# An antibody against an XRE-family regulator, substitution by substitution

An arginine on one of the target's helices lies among a tryptophan, a tyrosine and an aspartate from the antibody. The target is a Hyphomicrobiales transcriptional regulator with an XRE-family helix-turn-helix domain, and the binder is an antibody Fv. All structures and binding changes here are computed, not measured.

Target: MLQANQIRAARALLNWSQSELVEKTGLSLTTVRRMEDEKIGPERSSAGNVATVTKVLEEAGILFLEAGHAIEGGPGVRMVK

Starting design: VH: EVQLQESGPSLVKPSQTLSLTCSVTGDSVTNDEWSWIRKFPGNKLEYMGYISVTGRTYYHPSLKSRISITRDTSKNQYYLQLNSVTTEDTATYYCASEDGDVWGAGTTVTVSS VL: DIVLTQSPATLSVTPGDSVSLSCRASQSIGWGLHWYQQKSHESPRLLIKYADISASGIPSRFSGSGSGTDFTLSINSVETEDFGMYFCQQDFTKPNTFGGGTKLEIK

This is the structural model for those sequences.
């Protein structure tokens, strides 16, 4: 259930540009832009591409959270709902 | 606004190399991904490949042995090179952004003796 | 390679008519289907991206629907400027492929 705003927030926490995500994932800039686009999102990308982005961000230290779940970690941000 | 313009020869002999230039204005060639697409007589479109922001390329498998896409950041251009052309390579060639938002006007290339 | 089959090959209509153009993929491509218009002597113009999202500046009379293998471009109240070729294109599975096109022409 990875969401477009979670990908953008993960990049911001890492201080990465979209080009850096492109470099780390090997995906195209178009693919990254579409995953981060609020109207398109990762749900319209292939499962393999979403998994690649997720893996790269997690290996860089990002902990993705589902709504309402709490896990110990460093400083982060979360939407109220 | 971003604009794309193809340039190059309109006639190439069989077995020679087709070389085309796409000039990019309104943005840096390094800020987006750029593709080449061609339209054959009979309105058949073929995606040829692209060059990424990092300089990596992807080529259509049927062309991989004879295609090259490169760029020159100082001239703000990217290029198509297609080796060993035959009459089957006669087409209108377009440069375009990979997301399809911006296209050049197209240039018609005829491969003939 | 994913084959995209467009139908009909030609639609003859009067301005003001509403029409639907079909694109069928040889296997599922999710929502990775895009629609282009190409008028005579012009380059292609992106109309609809990801099956149902309008590209920037596209008139609201153009809309898209479908997912998986069956996709439709709808034009409500065709205008004289809409006549030309319409292509679908997929980029879900490499290599990217185009459909054969539908010609929209005046009756």
């Amino acid at each position: 259930m990875l969401q477009a705003n979670q990908i953008r927030a993960a990049r911001a926490l890492l201080n990465w540009s979209q080009s850096e995500l492109v470099e780390k994932t090997g995906l195209s800039l178009t693919t990254v832009r579409r995953m981060e686009d609020e109207k398109i999102g990762p749900e319209r990308s292939s499962a393999g591409n979403v998994a690649t982005v997720t893996k790269v961000l997690e290996e860089a230290g990002i902990l993705f959270l589902e709504a309402g779940h709490a896990i110990e970690g460093g400083p982060g941000v979360r939407m109220v709902k | 606004e971003v604009q794309l313009q193809e340039s190059g020869p309109s006639l190439v002999k069989p077995s020679q190399t087709l070389s085309l230039t796409c000039s990019v204005t309104g943005d840096s060639v390094t800020n987006d991904e750029w593709s080449w697409i061609r339209k054959f007589p009979g309105n058949k479109l073929e995606y040829m490949g692209y060059i990424s922001v990092t300089g990596r390329t992807y080529y259509h498998p049927s062309l991989k042995s004879r295609i090259s896409i490169t760029r020159d950041t100082s001239k703000n251009q990217y290029y198509l090179q297609l080796n060993s052309v035959t009459t089957e390579d006669t087409a209108t060639y377009y440069c375009a952004s990979e997301d399809g938002d911006v296209w050049g006007a197209g240039t018609t290339v005829t491969v003939s003796s | 390679d994913i084959v995209l089959t467009q139908s009909p090959a030609t639609l003859s209509v009067t301005p003001g008519d509403s029409v639907s153009l079909s694109c069928r993929a040889s296997q599922s491509i999710g929502w990775g289907l895009h629609w282009y218009q190409q008028k005579s002597h012009e380059s292609p113009r992106l109309l609809i991206k990801y099956a149902d999202i309008s590209a920037s500046g596209i008139p609201s009379r153009f809309s898209g629907s479908g997912s998986g293998t069956d996709f439709t471009l709808s034009i409500n109240s065709v205008e004289t400027e809409d006549f030309g070729m319409y292509f679908c294109q997929q980029d879900f599975t490499k290599p990217n492929t185009f459909g054969g096109g539908t010609k929209l022409e005046i009756k």

Numbering runs sequentially along each chain. Each step modifies the reference, the best design so far.

## The Arg44 region and the heavy-chain loops

Step 1. What does heavy-chain Y50L + light-chain D52N do? The tyrosine rests against target Ser28, and the aspartate forms a salt bridge with target Arg44.

Result: The pair is predicted to diminish binding, and the complex cannot be placed reliably. Losing the ring, the charge or both may be responsible.

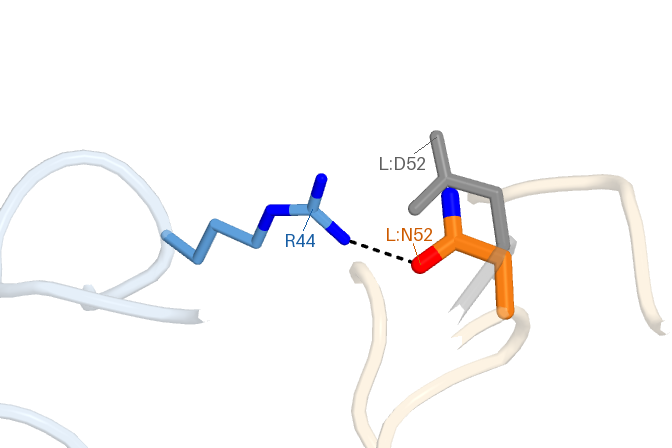
Light-chain D52N near target Arg44, with the old side chain gray, the new one orange and target residues blue. Here and below, any dashes link polar atoms that lie close in one sampled model; the description keeps to bonds found in a majority of the models.

Step 2. How does heavy-chain N31F + E33F fare? Asn31 makes a backbone hydrogen bond with target Arg33. Glu33 touches target Ser28 and Leu29, hydrogen-bonding to the Leu29 and Thr30 backbone and the Thr30 side chain.

Result: Predicted binding diminishes, leaving the pose uncertain. Phenylalanine cannot replace glutamate's hydrogen bonds, a plausible cause.

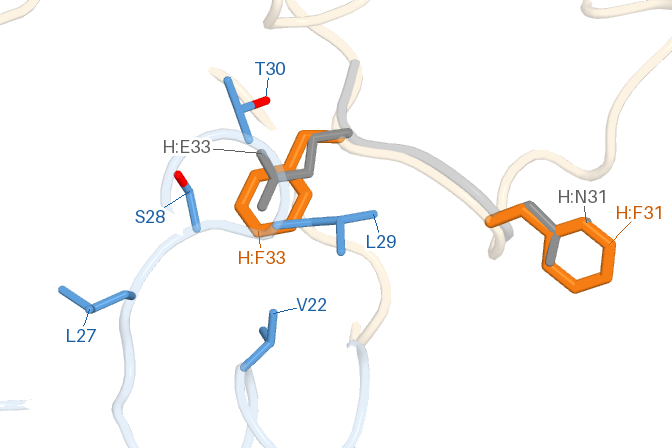
Heavy-chain N31F + E33F overlaid on the earlier pose, near target Ser28, Leu29 and Thr30.

Step 3. What about light-chain D52Q + F92I? Asp52 pairs with target Arg44, while Phe92 lies against target Ser46.

Result: These substitutions are predicted to diminish binding, with no dependable pose. The salt bridge may matter, but the ring is also gone.

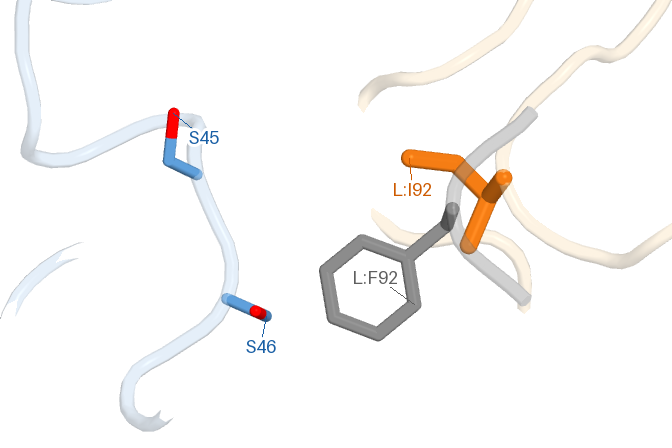
Light-chain F92I beside target Ser45 and Ser46.

Step 4. What follows from heavy-chain D32Y + light-chain Y50K? Asp32 forms a salt bridge with target Arg33. Tyr50 contacts target Arg34, Ile40 and Arg44, making a backbone hydrogen bond with the last.

Result: Binding is predicted to diminish, and the arrangement is unresolved. Lysine may be repelled by the arginines, though D32Y could contribute.

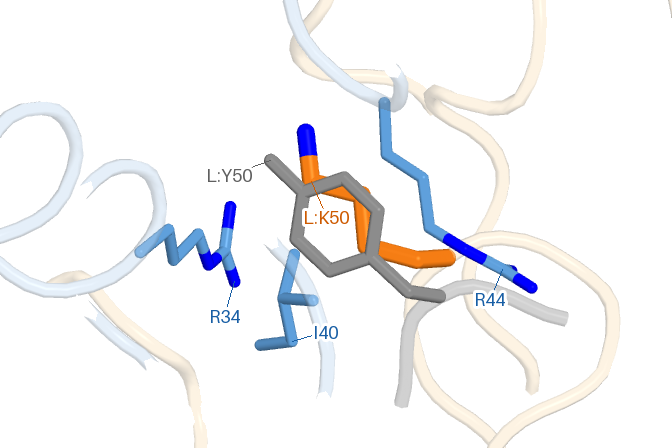
Light-chain Y50K among target Arg34, Ile40 and Arg44.

## Around target Leu29 and Thr30

Step 5. What happens with heavy-chain E33D alone? Glu33 hydrogen-bonds to target Leu29 and Thr30 and touches Ser28.

Result: The shorter acid is predicted to boost binding and joins the reference. It keeps those contacts, while heavy-chain Glu98 now meets target Thr30 and light-chain Tyr50 hydrogen-bonds to target Arg34. Aspartate may let the partners sit closer.

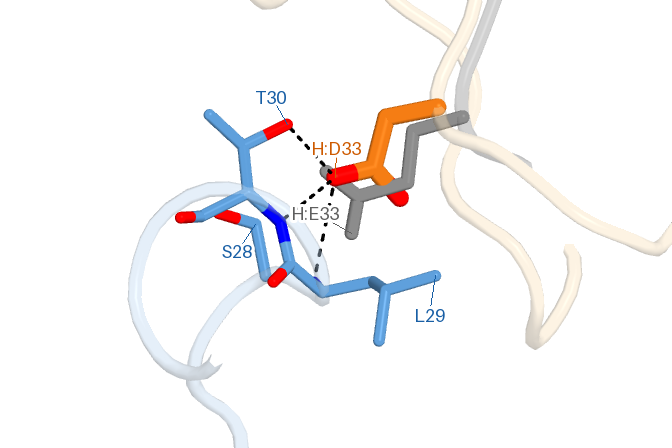
Heavy-chain E33D beside target Ser28, Leu29 and Thr30.

Step 6. How does heavy-chain D33H + V53W compare? Asp33 bonds to target Leu29 and Thr30, and Val53 leans on Leu29.

Result: A large loss of binding is predicted, without a trustworthy pose. The rings could crowd this patch, and histidine lacks the negative charge.

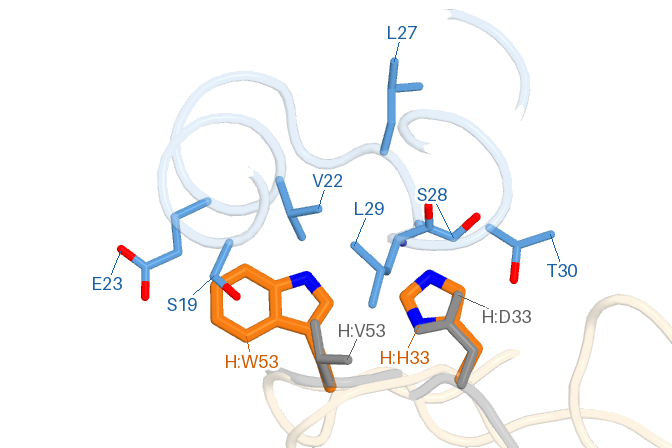
Heavy-chain D33H + V53W overlaid on the earlier pose, near target Val22, Leu29 and Thr30.

Step 7. What does heavy-chain D32N + E98L bring? Asp32 pairs with target Arg33, and Glu98 lies against target Thr30.

Result: Together they are predicted to boost binding, and both carry forward. Asn32 only grazes Thr30 and Arg33, while Leu98 keeps the Thr30 contact. Leucine may suit threonine's methyl group better than an acid does, but neither substitution is tested alone.

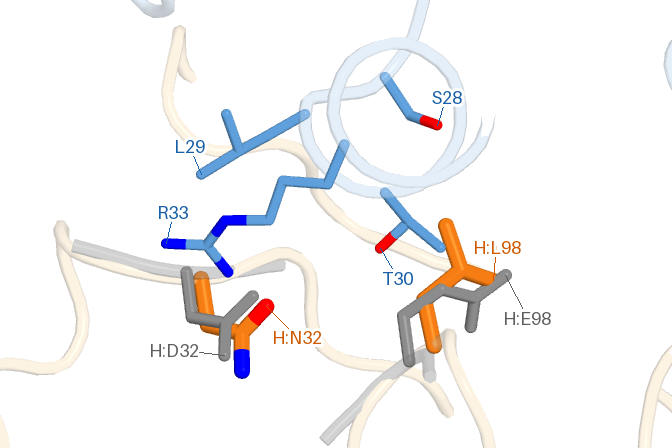
Heavy-chain D32N + E98L near target Thr30 and Arg33.

Step 8. And heavy-chain R56K + L98D? Arg56 just brushes target Gly26, while Leu98 sits against target Thr30.

Result: This combination is predicted to diminish binding sharply. Lys56 remains marginal at Gly26, and Asp98 scarcely reaches Thr30. Lost nonpolar contact at 98 is a likely contributor.

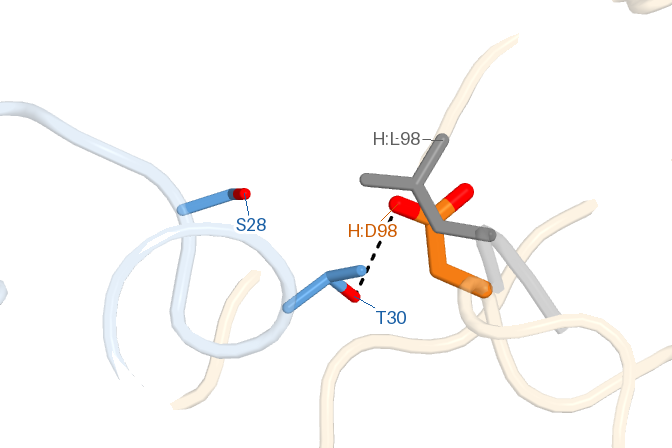
Heavy-chain L98D near target Ser28 and Thr30.

Step 9. Where does heavy-chain D33L + V53A lead? Asp33 hydrogen-bonds to target Leu29 and Thr30, and Val53 touches Leu29.

Result: Predicted binding diminishes greatly, and no clear pose emerges. Leucine's side chain cannot hydrogen-bond and alanine offers less surface, so either could hurt.

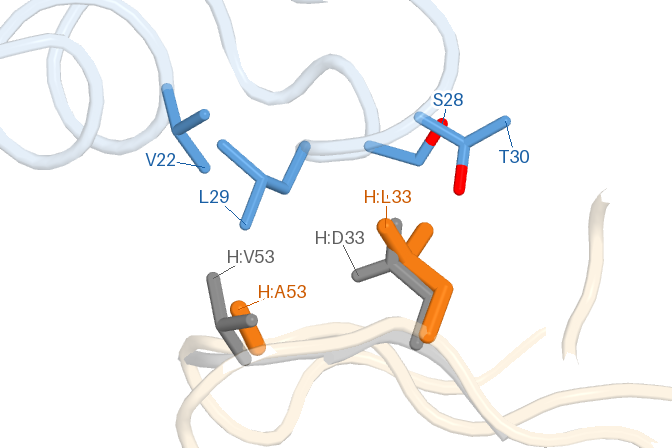
Heavy-chain D33L + V53A overlaid on the earlier pose, near target Val22, Leu29 and Thr30.

## Target Arg34 and the neighboring Thr30 patch

Step 10. What does light-chain Y50H change? Tyr50 contacts target Arg34, Ile40 and Arg44, hydrogen-bonding to Arg34 and, through backbone, to Arg44.

Result: Predicted binding is essentially unchanged, so the reference keeps tyrosine. Histidine preserves the hydrogen bonds, perhaps explaining the tie, but loses the packing against Arg44. Light-chain Ile53 leaves target Ile40, while heavy-chain Arg56 settles against target Gly26.

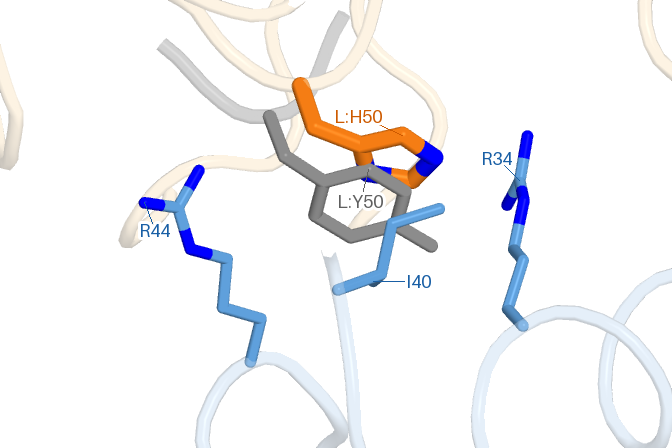
Light-chain Y50H among target Arg34, Ile40 and Arg44.

Step 11. What comes of heavy-chain D33E + L98D? Asp33 bonds to target Leu29 and Thr30, and Leu98 touches Thr30.

Result: The pair is predicted to diminish binding strongly, with the pose in doubt. It undoes step 5 and again puts aspartate at 98, so both substitutions are suspects.

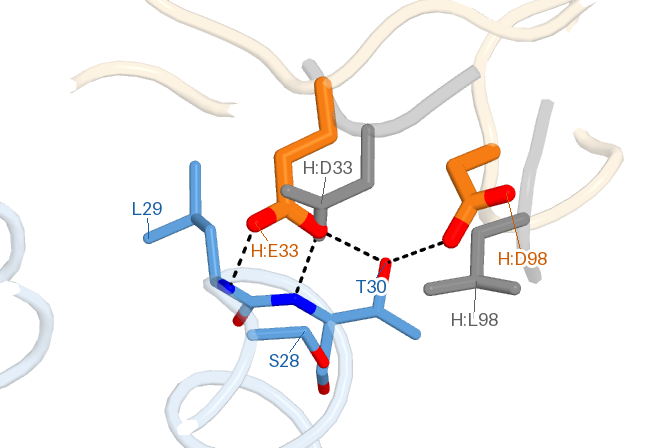
Heavy-chain D33E + L98D near target Ser28, Leu29 and Thr30.

Step 12. How does heavy-chain S52G + light-chain Y50E do? Ser52 has no steady target contact, while Tyr50 meets target Arg34, Ile40 and Arg44.

Result: A boost in binding is predicted, and both enter the reference. Glu50 forms a salt bridge with Arg34, keeping the Ile40 contact and the backbone bond with Arg44. Heavy-chain Val53, Thr54 and Arg56 gain contacts with target Val22, Glu23 and Gly26, respectively. Gly52 makes no steady contact but might let its loop adjust, so the salt bridge cannot take sole credit.

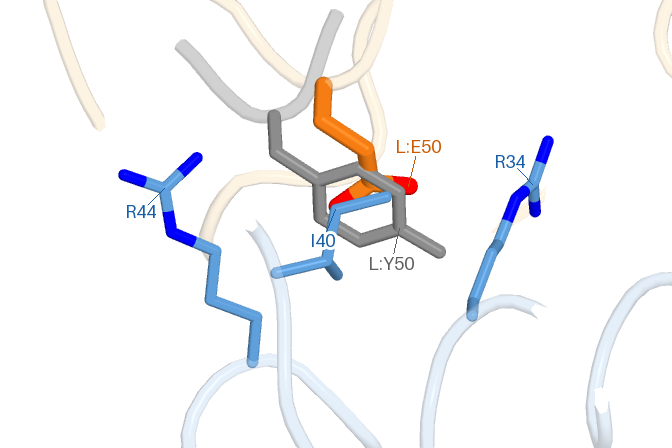
Light-chain Y50E among target Arg34, Ile40 and Arg44.

Step 13. What about heavy-chain D99F + light-chain E50G? Asp99 lightly touches target Thr30, while Glu50 pairs with target Arg34 and contacts Ile40 and Arg44.

Result: Binding is predicted to diminish steeply, with no reliable placement. Glycine has no side chain to offer Arg34, and phenylalanine may add crowding.

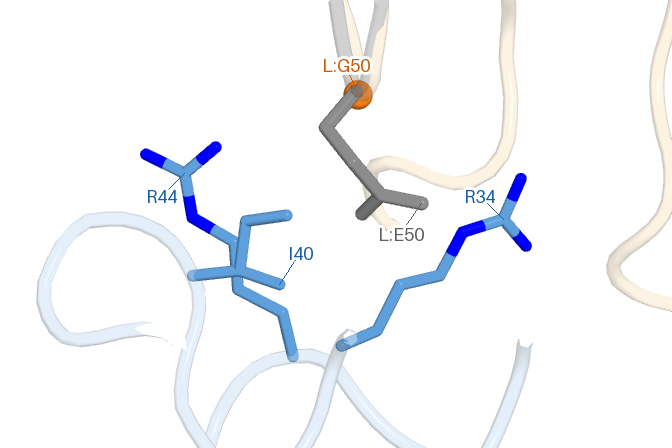
Light-chain E50G overlaid on the earlier pose, near target Arg34, Ile40 and Arg44.

Step 14. What is the effect of light-chain E50D + D52S? Glu50 and Asp52 form salt bridges with target Arg34 and Arg44, respectively.

Result: These are predicted to diminish binding greatly, and the pose is unclear. Aspartate may fall short of Arg34, while serine removes the charge facing Arg44.

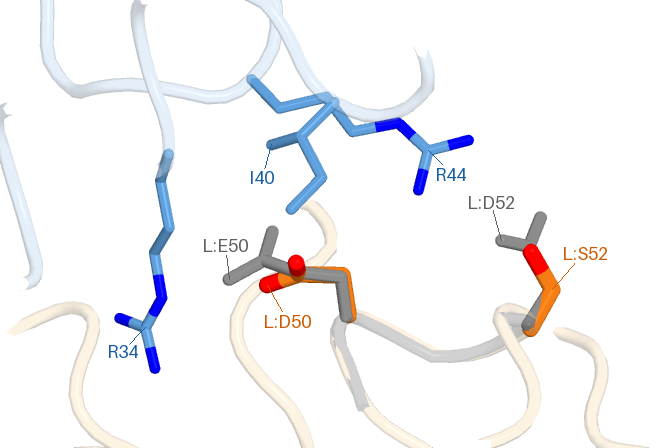
Light-chain E50D + D52S overlaid on the earlier pose, near target Arg34, Ile40 and Arg44.

## The Leu29 and Thr30 backbone

Step 15. What does heavy-chain D33N do alone? Asp33 touches target Leu29 and hydrogen-bonds to the Leu29 and Thr30 backbone and the Thr30 side chain.

Result: Predicted binding diminishes sharply, and the complex has no settled arrangement. Asparagine is nearly the same size, which points to the carboxylate. Exposed backbone NH groups near a helix's start typically favor a negatively charged acceptor.

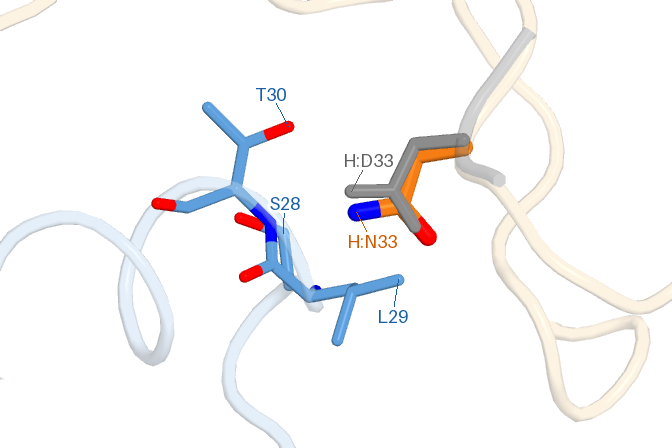
Heavy-chain D33N overlaid on the earlier pose, beside target Ser28, Leu29 and Thr30.

Step 16. And heavy-chain D33G? It replaces the same aspartate, bonded to target Leu29 and Thr30.

Result: Glycine is predicted to diminish binding severely, again without a dependable pose. It cannot crowd the site, so the missing side-chain bonds are the likelier cause.

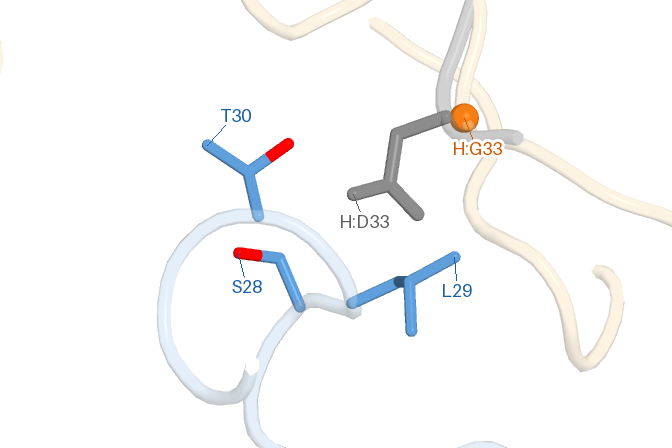
Heavy-chain D33G overlaid on the earlier pose, beside target Ser28, Leu29 and Thr30.

## The whole interface

The best design comes from step 12 and carries heavy-chain D32N + E33D + S52G + E98L and light-chain Y50E. It is predicted to bind far better than the start, with moderate confidence in its interface. In this final model, heavy-chain Asn32 hydrogen-bonds to target Arg33, and light-chain His34 to target Arg34.

Final design: VH: EVQLQESGPSLVKPSQTLSLTCSVTGDSVTNNDWSWIRKFPGNKLEYMGYIGVTGRTYYHPSLKSRISITRDTSKNQYYLQLNSVTTEDTATYYCASLDGDVWGAGTTVTVSS VL: DIVLTQSPATLSVTPGDSVSLSCRASQSIGWGLHWYQQKSHESPRLLIKEADISASGIPSRFSGSGSGTDFTLSINSVETEDFGMYFCQQDFTKPNTFGGGTKLEIK

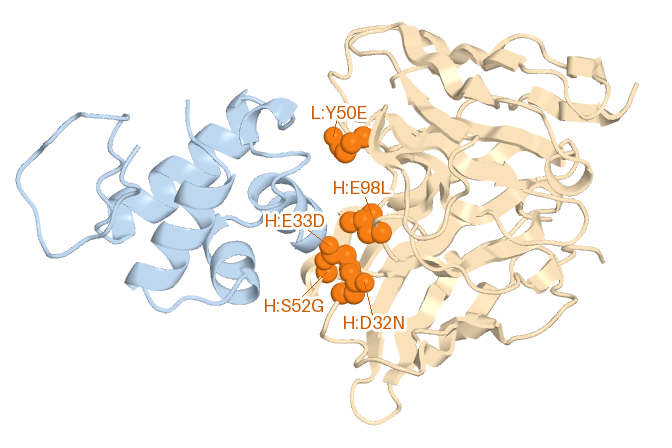
The final complex, with the target pale blue, the binder pale orange and side chains that differ from the start as orange spheres.

## What this target wants

The predictions most clearly favor a short acid at heavy-chain 33, facing target Leu29 and Thr30. Glutamate serves less well, and asparagine and glycine fare much worse.

They also favor acids facing target Arg34 and Arg44: light-chain Glu50, Asp52 and Asp91, although Asp91 is never varied and Asp52 changes only in pairs. Tyrosine and histidine are tolerated at light-chain 50. Target Arg33 appears not to require a salt bridge.

Nonpolar contacts complete the predicted fit, with heavy-chain Leu98 against target Thr30 and heavy-chain Val53 against target Val22 and Leu29. On the weaker evidence of paired substitutions, the predictions advise against aspartate at heavy-chain 98, rings or leucine at heavy-chain 33, lysine, glycine or aspartate at light-chain 50, and removing the charge at light-chain 52.